The surface to be covered here is a nonpolar strip with lysines set all through it. A binder needs greasy side chains to cover the strip, yet each one lies close to a positive charge, and the few acids nearby offer little to offset it. The target is Doc, the death on curing protein, which is the toxin half of a bacterial toxin–antitoxin pair; the chain shown may be one domain of it. The binder is a nanobody.

Everything said below about structure and binding is inferred by computation; none of it has been observed in an experiment.

Target sequence: MKVVWFAYVMLDLKLVKDCIAQDNSKAVQQMVESIKKSVFLLSQQPSSGRLGRVPNTRELIAHKTPFILPYRVRDNQIEILRVLHTSRQRPKDIL

Starting nanobody: QVQLVETGGGLVQAGGSLRLSCAASGNISSIGGMGWFRQAPGKQRELVAAIFSGDLTFYADSVKGRFTISRDNTKGSVYLQMNSLKPEDTAVYYCAAVDPRSSSEDVDYWGRGTQVTVSS

Predicted starting complex, target first:
């Protein structure tokens, strides 16, 4: 199933970089690749995420990362809405 | 305070190449990341590629290995080299920029877009 990354994910990815120690670009790249690998596996089983806090959404827990990805399946696509750190307060609105 | 202008779109045959350019003007020192989105008719705008400080890049899986994002920090410009183009790459391509010091919860600046059409 095709994966679509929403616009706010661009800002979330910037924050992913900032959460990792500066001058460790290799670790940042590895974290981003782990997130993308989890999303790839999700694309093979789109209903595998847990039910989200927002109606009609689910949440992917990105394996071996501190990140949760709210998503929804719409128009035969997986829409990745956010990339959220588990230690941060969840936003009230992800749409 | 920042204006983004895309160029380099056009009509190309499947398997061909295009290079998109995005020129930023205004307070370009405030830009912490730049990227490309695309929107096909009747579809949602989707992130294609992004580049941040420290040369961190992100690519959607549909374009990885075919598209390359690069940045000229001295000019405030970002580029998207698009190779091995497919008809499904047909869309309006938008340049986008984020200011990490902004309180906005969204992309801070959008360009007007440039049409890319890939014929079979």
């Amino acid at each position: 199933m095709k994966v679509v990354w929403f616009a706010y994910v661009m800002l979330d990815l910037k924050l992913v970089k900032d959460c990792i120690a500066q001058d460790n670009s290799k670790a940042v790249q590895q974290m981003v690749e782990s997130i993308k690998k989890s999303v790839f596996l999700l694309s093979q089983q789109p209903s595998s995420g847990r039910l989200g806090r927002v109606p009609n959404t689910r949440e992917l827990i990105a394996h071996k990362t501190p990140f949760i990805l709210p998503y929804r399946v719409r128009d035969n696509q997986i829409e990745i809405l956010r990339v959220l750190h588990t230690s941060r307060q969840r936003p009230k609105d992800i749409l | 305070q920042v204006q983004l202008v895309e160029t380099g779109g056009g009509l190309v045959q499947a398997g061909g190449s295009l290079r998109l350019s995005c020129a930023a003007s205004g307070n370009i020192s405030s830009i912490g990341g730049m990227g490309w989105f695309r929107q096909a008719p009747g579809k949602q705008r989707e992130l294609v590629a992004a580049i941040f400080s420290g040369d961190l890049t992100f690519y959607a899986d549909s374009v990885k290995g075919r598209f390359t994002i690069s940045r000229d920090n001295t000019k405030g410009s970002v580029y998207l080299q698009m190779n091995s183009l497919k008809p499904e790459d047909t869309a309006v391509y938008y340049c986008a920029a984020v200011d990490p010091r902004s309180s906005s919860e969204d992309v801070d600046y959008w360009g007007r877009g440039t049409q890319v059409t890939v014929s079979s």

In the starting model, the binder's CDR2 supplies much of the nonpolar contact. Its F52 lies against the target's M10, L13 and K14, its F58 against W5, L13 and K36, and its L56 against K17, V28 and Q29. CDR3 adds V98 against M10 and V107 against A7. The framework takes part too: F37 meets A7 and M10, L47 pairs backbone to backbone with W5, and three salt bridges (E46 to K2, D61 to K36, K64 to E33) tie down the charged rim. Each mutant below is compared with the working design, meaning the best one so far.

The first mutant is E105G, in CDR3. E105 rests against the target's Y8 and also hydrogen-bonds to it through its own backbone. Applied to this binder, E105G is predicted to be neutral for binding the target, so the working design stays as it is. G105 keeps the backbone hydrogen bond and loses the side-chain contact, which suggests that the side chain adds little in this setting.

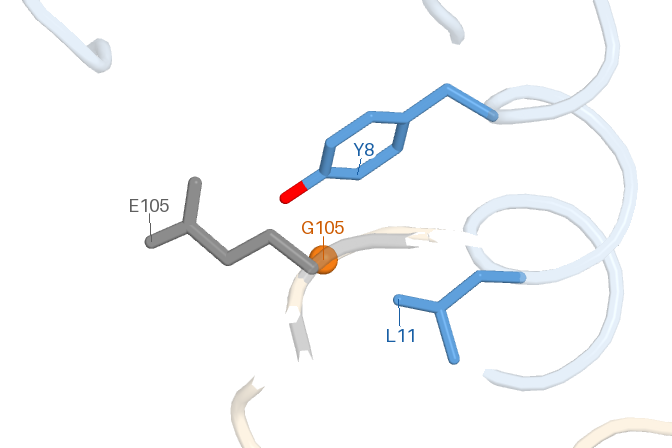
E105G beside the target's Y8 and L11, with the old side chain in gray, the new one in orange and the target's residues in blue. Each close-up shows one of several predicted models, with close polar atoms joined by dashes; some don't hold up in repeat predictions, and the text doesn't count them.

F58W replaces one large aromatic with a larger one in CDR2, where F58 sits against the target's W5, L13 and K36. Our model estimates that F58W diminishes binding, and F58 is kept. The model does not settle on a pose for the mutant, so no new contacts can be read. Tryptophan's extra size may be hard to fit here.

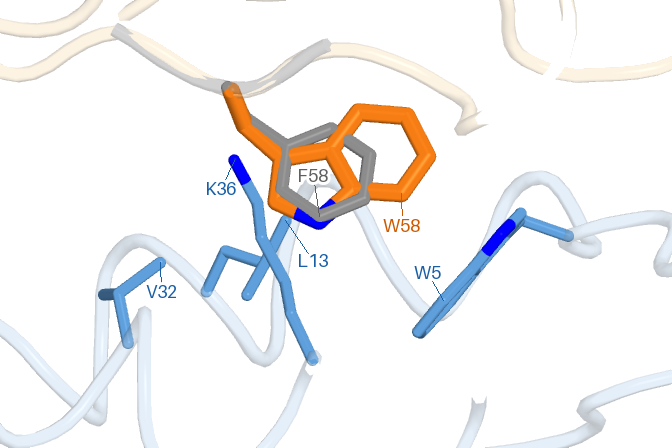
F58W with the target's W5, L13, V32 and K36.

The next mutant joins two replacements, G33S+F52L. G33, in CDR1, only grazes the target's M10, while F52 covers M10, L13 and K14. Assessed together, G33S+F52L is predicted to underperform the working design, and neither is carried forward. Again there is no reliable pose. Leucine is nonpolar but smaller than phenylalanine and has no ring, which could cost coverage, though the pair does not show which replacement matters.

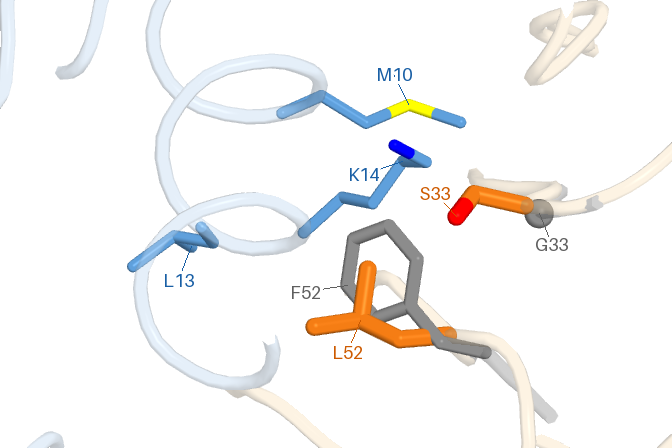
G33S+F52L near the target's M10, L13 and K14.

D106G removes an acidic side chain from CDR3, where D106 makes only slight contact with the target's A7 and Y8. In our computational screen, D106G is predicted to strengthen binding by a large margin, and it joins the working design. G106 still makes only slight contacts, now with A7, Y8 and L11, while the binder's V107 gains a contact with M10. A likely reason is that a charged group no longer sits beside mostly nonpolar neighbors.

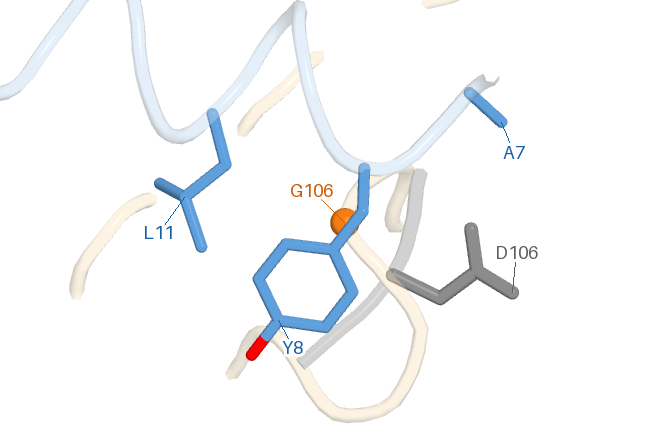
D106G with the target's A7, Y8 and L11.

E105G is now tried again, this time alongside G106. In this background E105 touches the target's Y8 only lightly. On this prediction, E105G would make binding weaker, so E105 stays. G105 touches Y8 just as lightly, but the binder's V98 loses its contact with L11. That loss may contribute, and it shows that the effect of a replacement can depend on its neighbors.

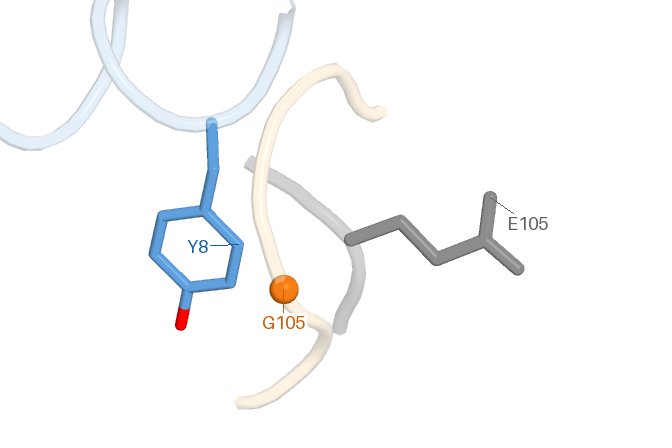
E105G in the G106 background, with the target's Y8.

F52R+E105H changes CDR2 and CDR3 at once. F52 covers the target's M10, L13 and K14; E105 lightly touches Y8. Applied to this binder, F52R+E105H is predicted to be strongly detrimental to binding the target, and it is dropped. No dependable pose comes out of the model. Arginine would bring a positive charge close to K14, a plausible problem, but the pair leaves the two effects unseparated.

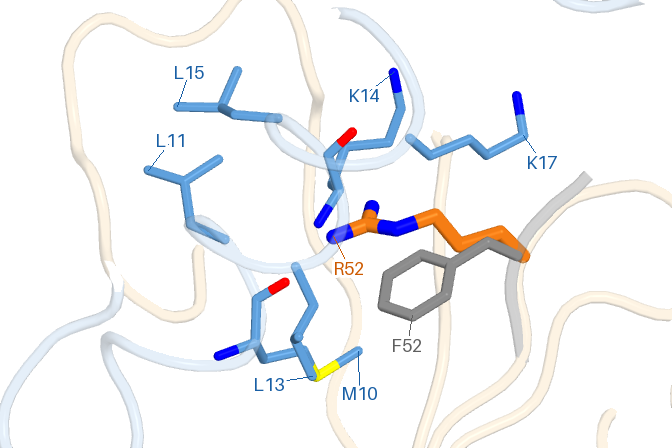
F52R, laid onto the earlier design's pose, with the target's M10, L11, L13, K14, L15 and K17.

F52G tests position 52 alone, taking away the whole side chain that covers the target's M10, L13 and K14. Our model estimates that F52G diminishes binding by a large margin, and F52 is retained. The mutant has no trustworthy pose. Since glycine has no side chain to cover the nonpolar surface, the loss of the ring is the probable cause.

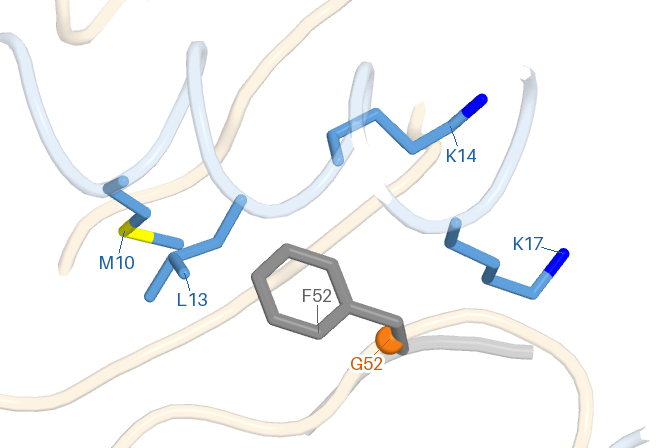
F52G, laid onto the earlier design's pose, with the target's M10, L13, K14 and K17.

Y59R is at the end of CDR2, where Y59 hydrogen-bonds to the target's K36 through its backbone. Assessed on its own, Y59R is predicted to fall far short of the working design, and Y59 stays. R59 keeps that backbone hydrogen bond, but the binder's K64 loses its salt bridge with the target's E33. Another positive charge in an area that already holds K36 and K64 may upset the local charge balance.

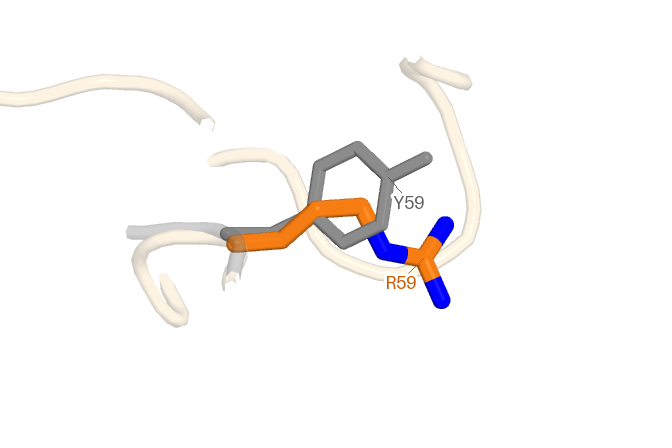
Y59R in close-up, with no target residue near enough to be drawn.

S53R+E105F puts a long, charged side chain in CDR2 and an aromatic one in CDR3. S53 hydrogen-bonds to the target's K17, and E105 lightly touches Y8. In our computational screen, S53R+E105F is predicted to weaken binding severely, and the working design is unchanged. The model finds no convincing pose. Arginine near K17 would set like charges close together, but this pair cannot show how much that matters.

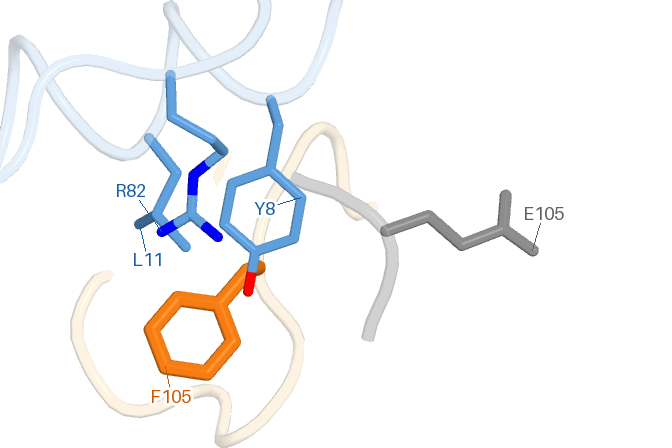
E105F, laid onto the earlier design's pose, with the target's Y8, L11 and R82.

E105F on its own separates out half of that pair. The starting point is the same light contact between E105 and the target's Y8. On this prediction, E105F would make binding much weaker, so E105 remains. This mutant also lacks a reliable pose. Phenylalanine's bulk may be poorly accommodated here, and the replacement is damaging without any help from S53R.

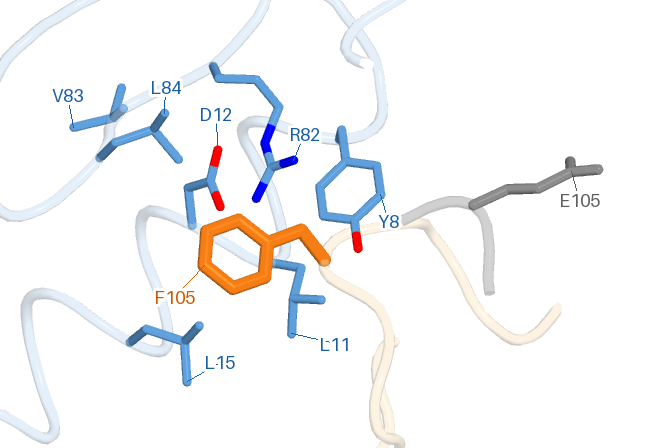
E105F alone, laid onto the earlier design's pose, with the target's Y8, L11, D12, L15, R82, V83 and L84.

S103R changes a CDR3 residue that has no steady contact with the target. Applied to this binder, S103R is predicted to be detrimental to binding the target, and S103 is kept. R103 makes no steady contact either, so the contacts do not explain the result.

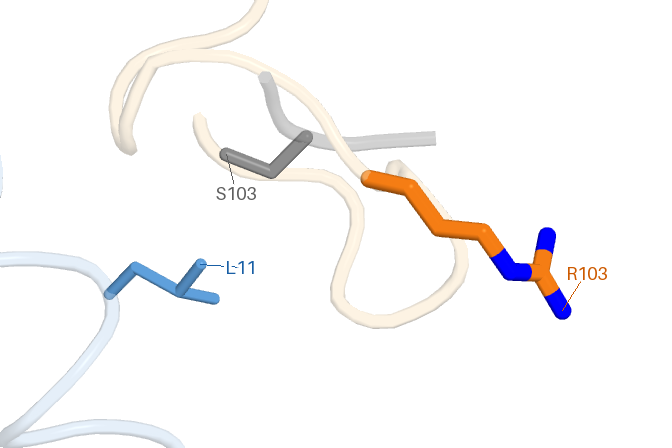
S103R, with the target's L11 nearby.

D99L+R101S takes two charged residues out of CDR3, neither of which holds a steady contact with the target. Our model estimates that D99L+R101S boosts binding, and both replacements enter the working design. L99 now brushes the target's K14, while S101 still touches nothing consistently. Such small changes in contact explain little of the gain, and the credit cannot be divided between the two.

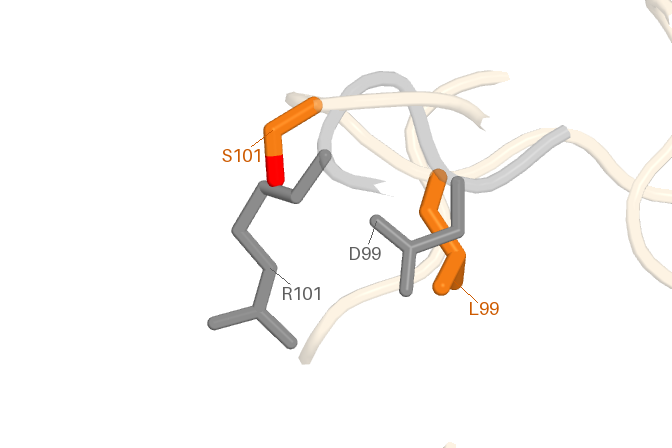
D99L+R101S in close-up, with no target residue near enough to be drawn.

L99D+G106S restores the original acid at 99 and places a small polar side chain at 106. L99 brushes the target's K14, and G106 lightly touches Y8 and L11. Assessed as a pair, L99D+G106S is predicted to perform far below the working design, and it is not kept. S106 has the same light contacts as G106, D99 has none that last, and the binder's P100 and E105 gain contacts with K14 and Y8. The added contacts do not make up for whatever is lost, and the contacts do not show what that is.

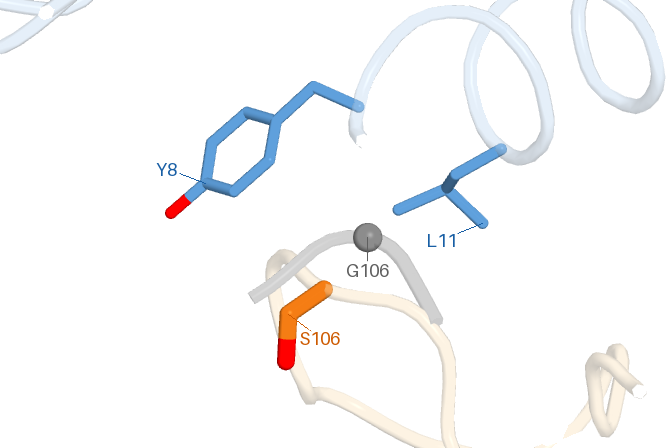
G106S with the target's Y8 and L11.

S53Y+A96Q enlarges one residue in CDR2 and one in CDR3. S53 hydrogen-bonds to the target's K17, and A96 just reaches M10. In our computational screen, S53Y+A96Q is predicted to weaken binding greatly, so S53 and A96 stay. Y53 hydrogen-bonds to K17 through its backbone, while Q96 and the binder's A50 both rest against M10. Glutamine's polar group is a poor match for M10, which may matter, but the two replacements are not separated.

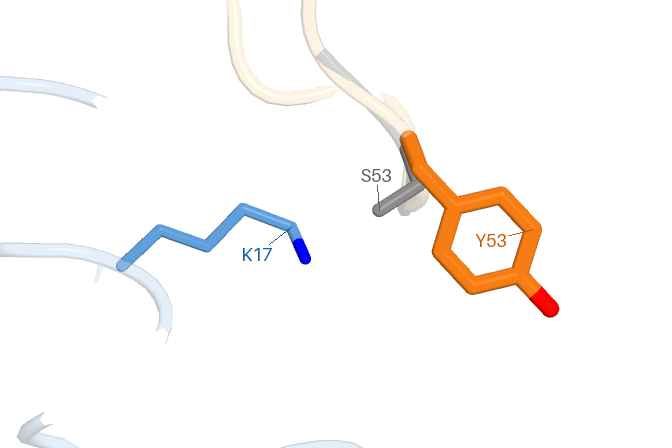
S53Y with the target's K17.

T57Q+P100R again spans CDR2 and CDR3. T57 hydrogen-bonds to the target's Q29 through its backbone, as P100 does to K14. On this prediction, T57Q+P100R would make binding stronger, and both become part of the working design. Q57 has only a slight contact with Q29, while R100 keeps the backbone hydrogen bond to K14. These contacts do not account for the gain, and neither replacement can claim it alone.

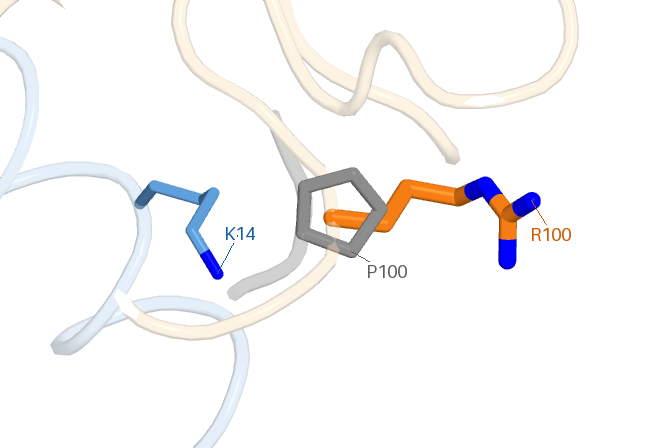
P100R with the target's K14.

F58Q returns to the CDR2 aromatic that sits against the target's W5, L13 and K36, this time with a polar side chain. Applied to this binder, F58Q is predicted to be highly detrimental to binding the target, and F58 is kept. The mutant yields no reliable pose. Glutamine's polar amide is a weak substitute for an aromatic ring against W5 and L13.

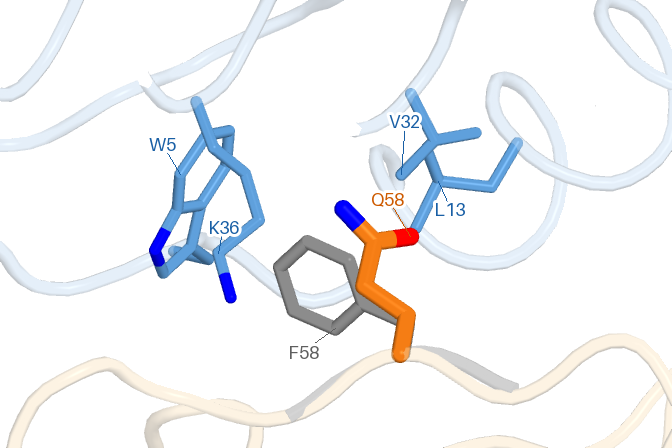
F58Q, laid onto the earlier design's pose, with the target's W5, L13, V32 and K36.

R100V+G106D changes two CDR3 positions and brings back the original acid at 106. R100 hydrogen-bonds to the target's K14 through its backbone, and G106 lightly touches Y8 and L11. Our model estimates that R100V+G106D diminishes binding by a large margin, and the working design stands. V100 keeps its backbone hydrogen bond and D106 rests against Y8, but the binder's S104 loses its backbone hydrogen bond to Y8. The returning acid is a plausible contributor, given the earlier result for D106G alone, though R100V may also play a part.

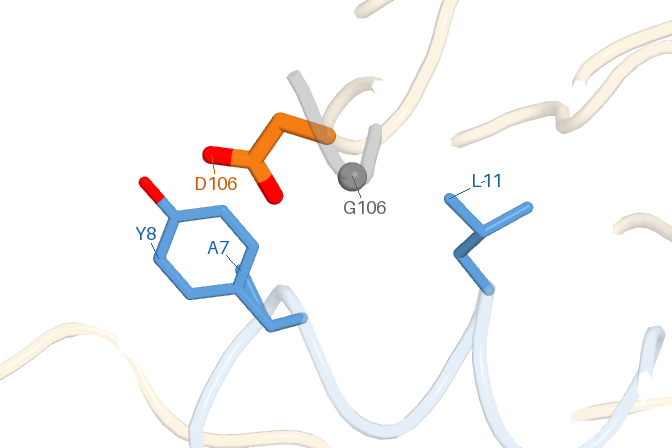
G106D with the target's A7, Y8 and L11.

G54S+L56Y alters the middle of CDR2. G54 skims the target's S25, and L56 sits against K17, V28, Q29 and V32. Assessed together, G54S+L56Y is predicted to underperform the working design, and neither is adopted. Y56 hydrogen-bonds to the backbone of L13 and still meets V28 and V32, S54 skims K17 and S25, and L99 gains a backbone hydrogen bond to K14. In exchange, L56's contacts with K17 and Q29 go, as does F52's contact with K17. Nonpolar leucine may simply suit this patch better than tyrosine with its polar hydroxyl.

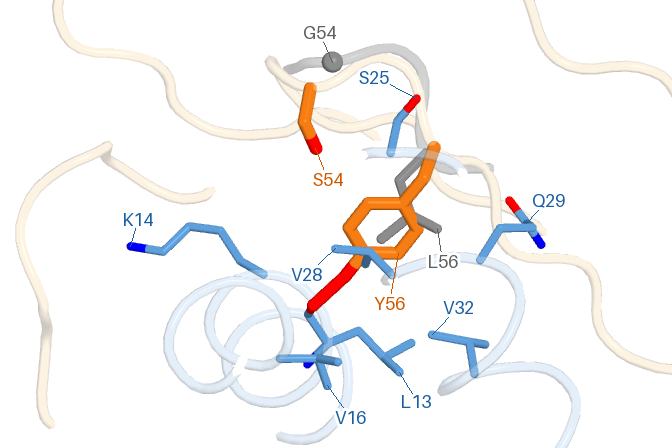
G54S+L56Y with the target's L13, K14, V16, S25, V28, Q29 and V32.

The overall best is therefore the design carrying T57Q, D99L, P100R, R101S and D106G, predicted to bind far better than the starting nanobody.

Final nanobody: QVQLVETGGGLVQAGGSLRLSCAASGNISSIGGMGWFRQAPGKQRELVAAIFSGDLQFYADSVKGRFTISRDNTKGSVYLQMNSLKPEDTAVYYCAAVLRSSSSEGVDYWGRGTQVTVSS

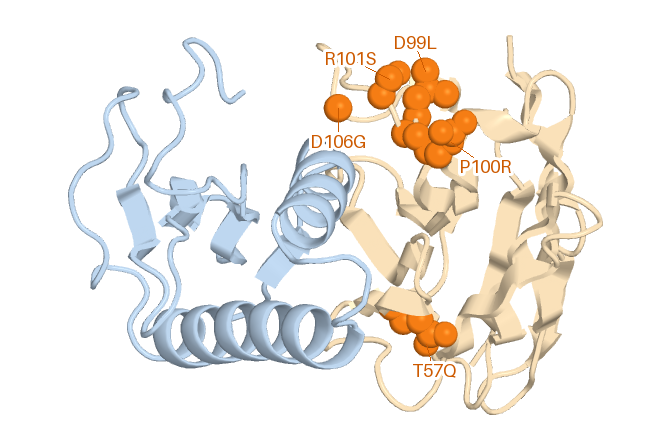
The whole final complex, with the target in pale blue, the binder in pale orange and the side chains that differ from the start as orange spheres.

For this target, the predictions favor a binder that keeps its CDR2 aromatics. F52 covers M10, L13 and K14, and removing its side chain is costly by itself; leucine and arginine also do worse there, though each is tested with a second replacement. F58 needs to be aromatic and of the right size, since both the larger tryptophan and the polar glutamine are predicted to lose. L56 looks well suited to the patch around V28 and V32, and S53 to its place by K17, but both are tested only in pairs.

In CDR3, the clearest preference is for glycine at 106, where removing the acid alone brings a large predicted gain. At 105, glutamate is the safest choice: glycine is neutral in one background and worse in another, and phenylalanine is much worse. S103 is also best left alone, for reasons the contacts do not show. L99 with S101, and Q57 with R100, are favored as pairs, with no verdict on the individual members.

Charge needs care rather than a blanket rule. Arginine at 59 is predicted to do serious harm near K36, yet arginine at 100, beside K14, belongs to a favorable pair. The salt bridges from E46 to K2, D61 to K36 and K64 to E33 persist in the final model, as do the framework contacts of F37 and L47. None of these residues is varied here, so keeping them is a sensible default rather than a tested lesson. What the predictions advise against is stripping or resizing the CDR2 aromatics, putting bulk at 105, returning an acid to 106, and judging a replacement by its number of contacts alone.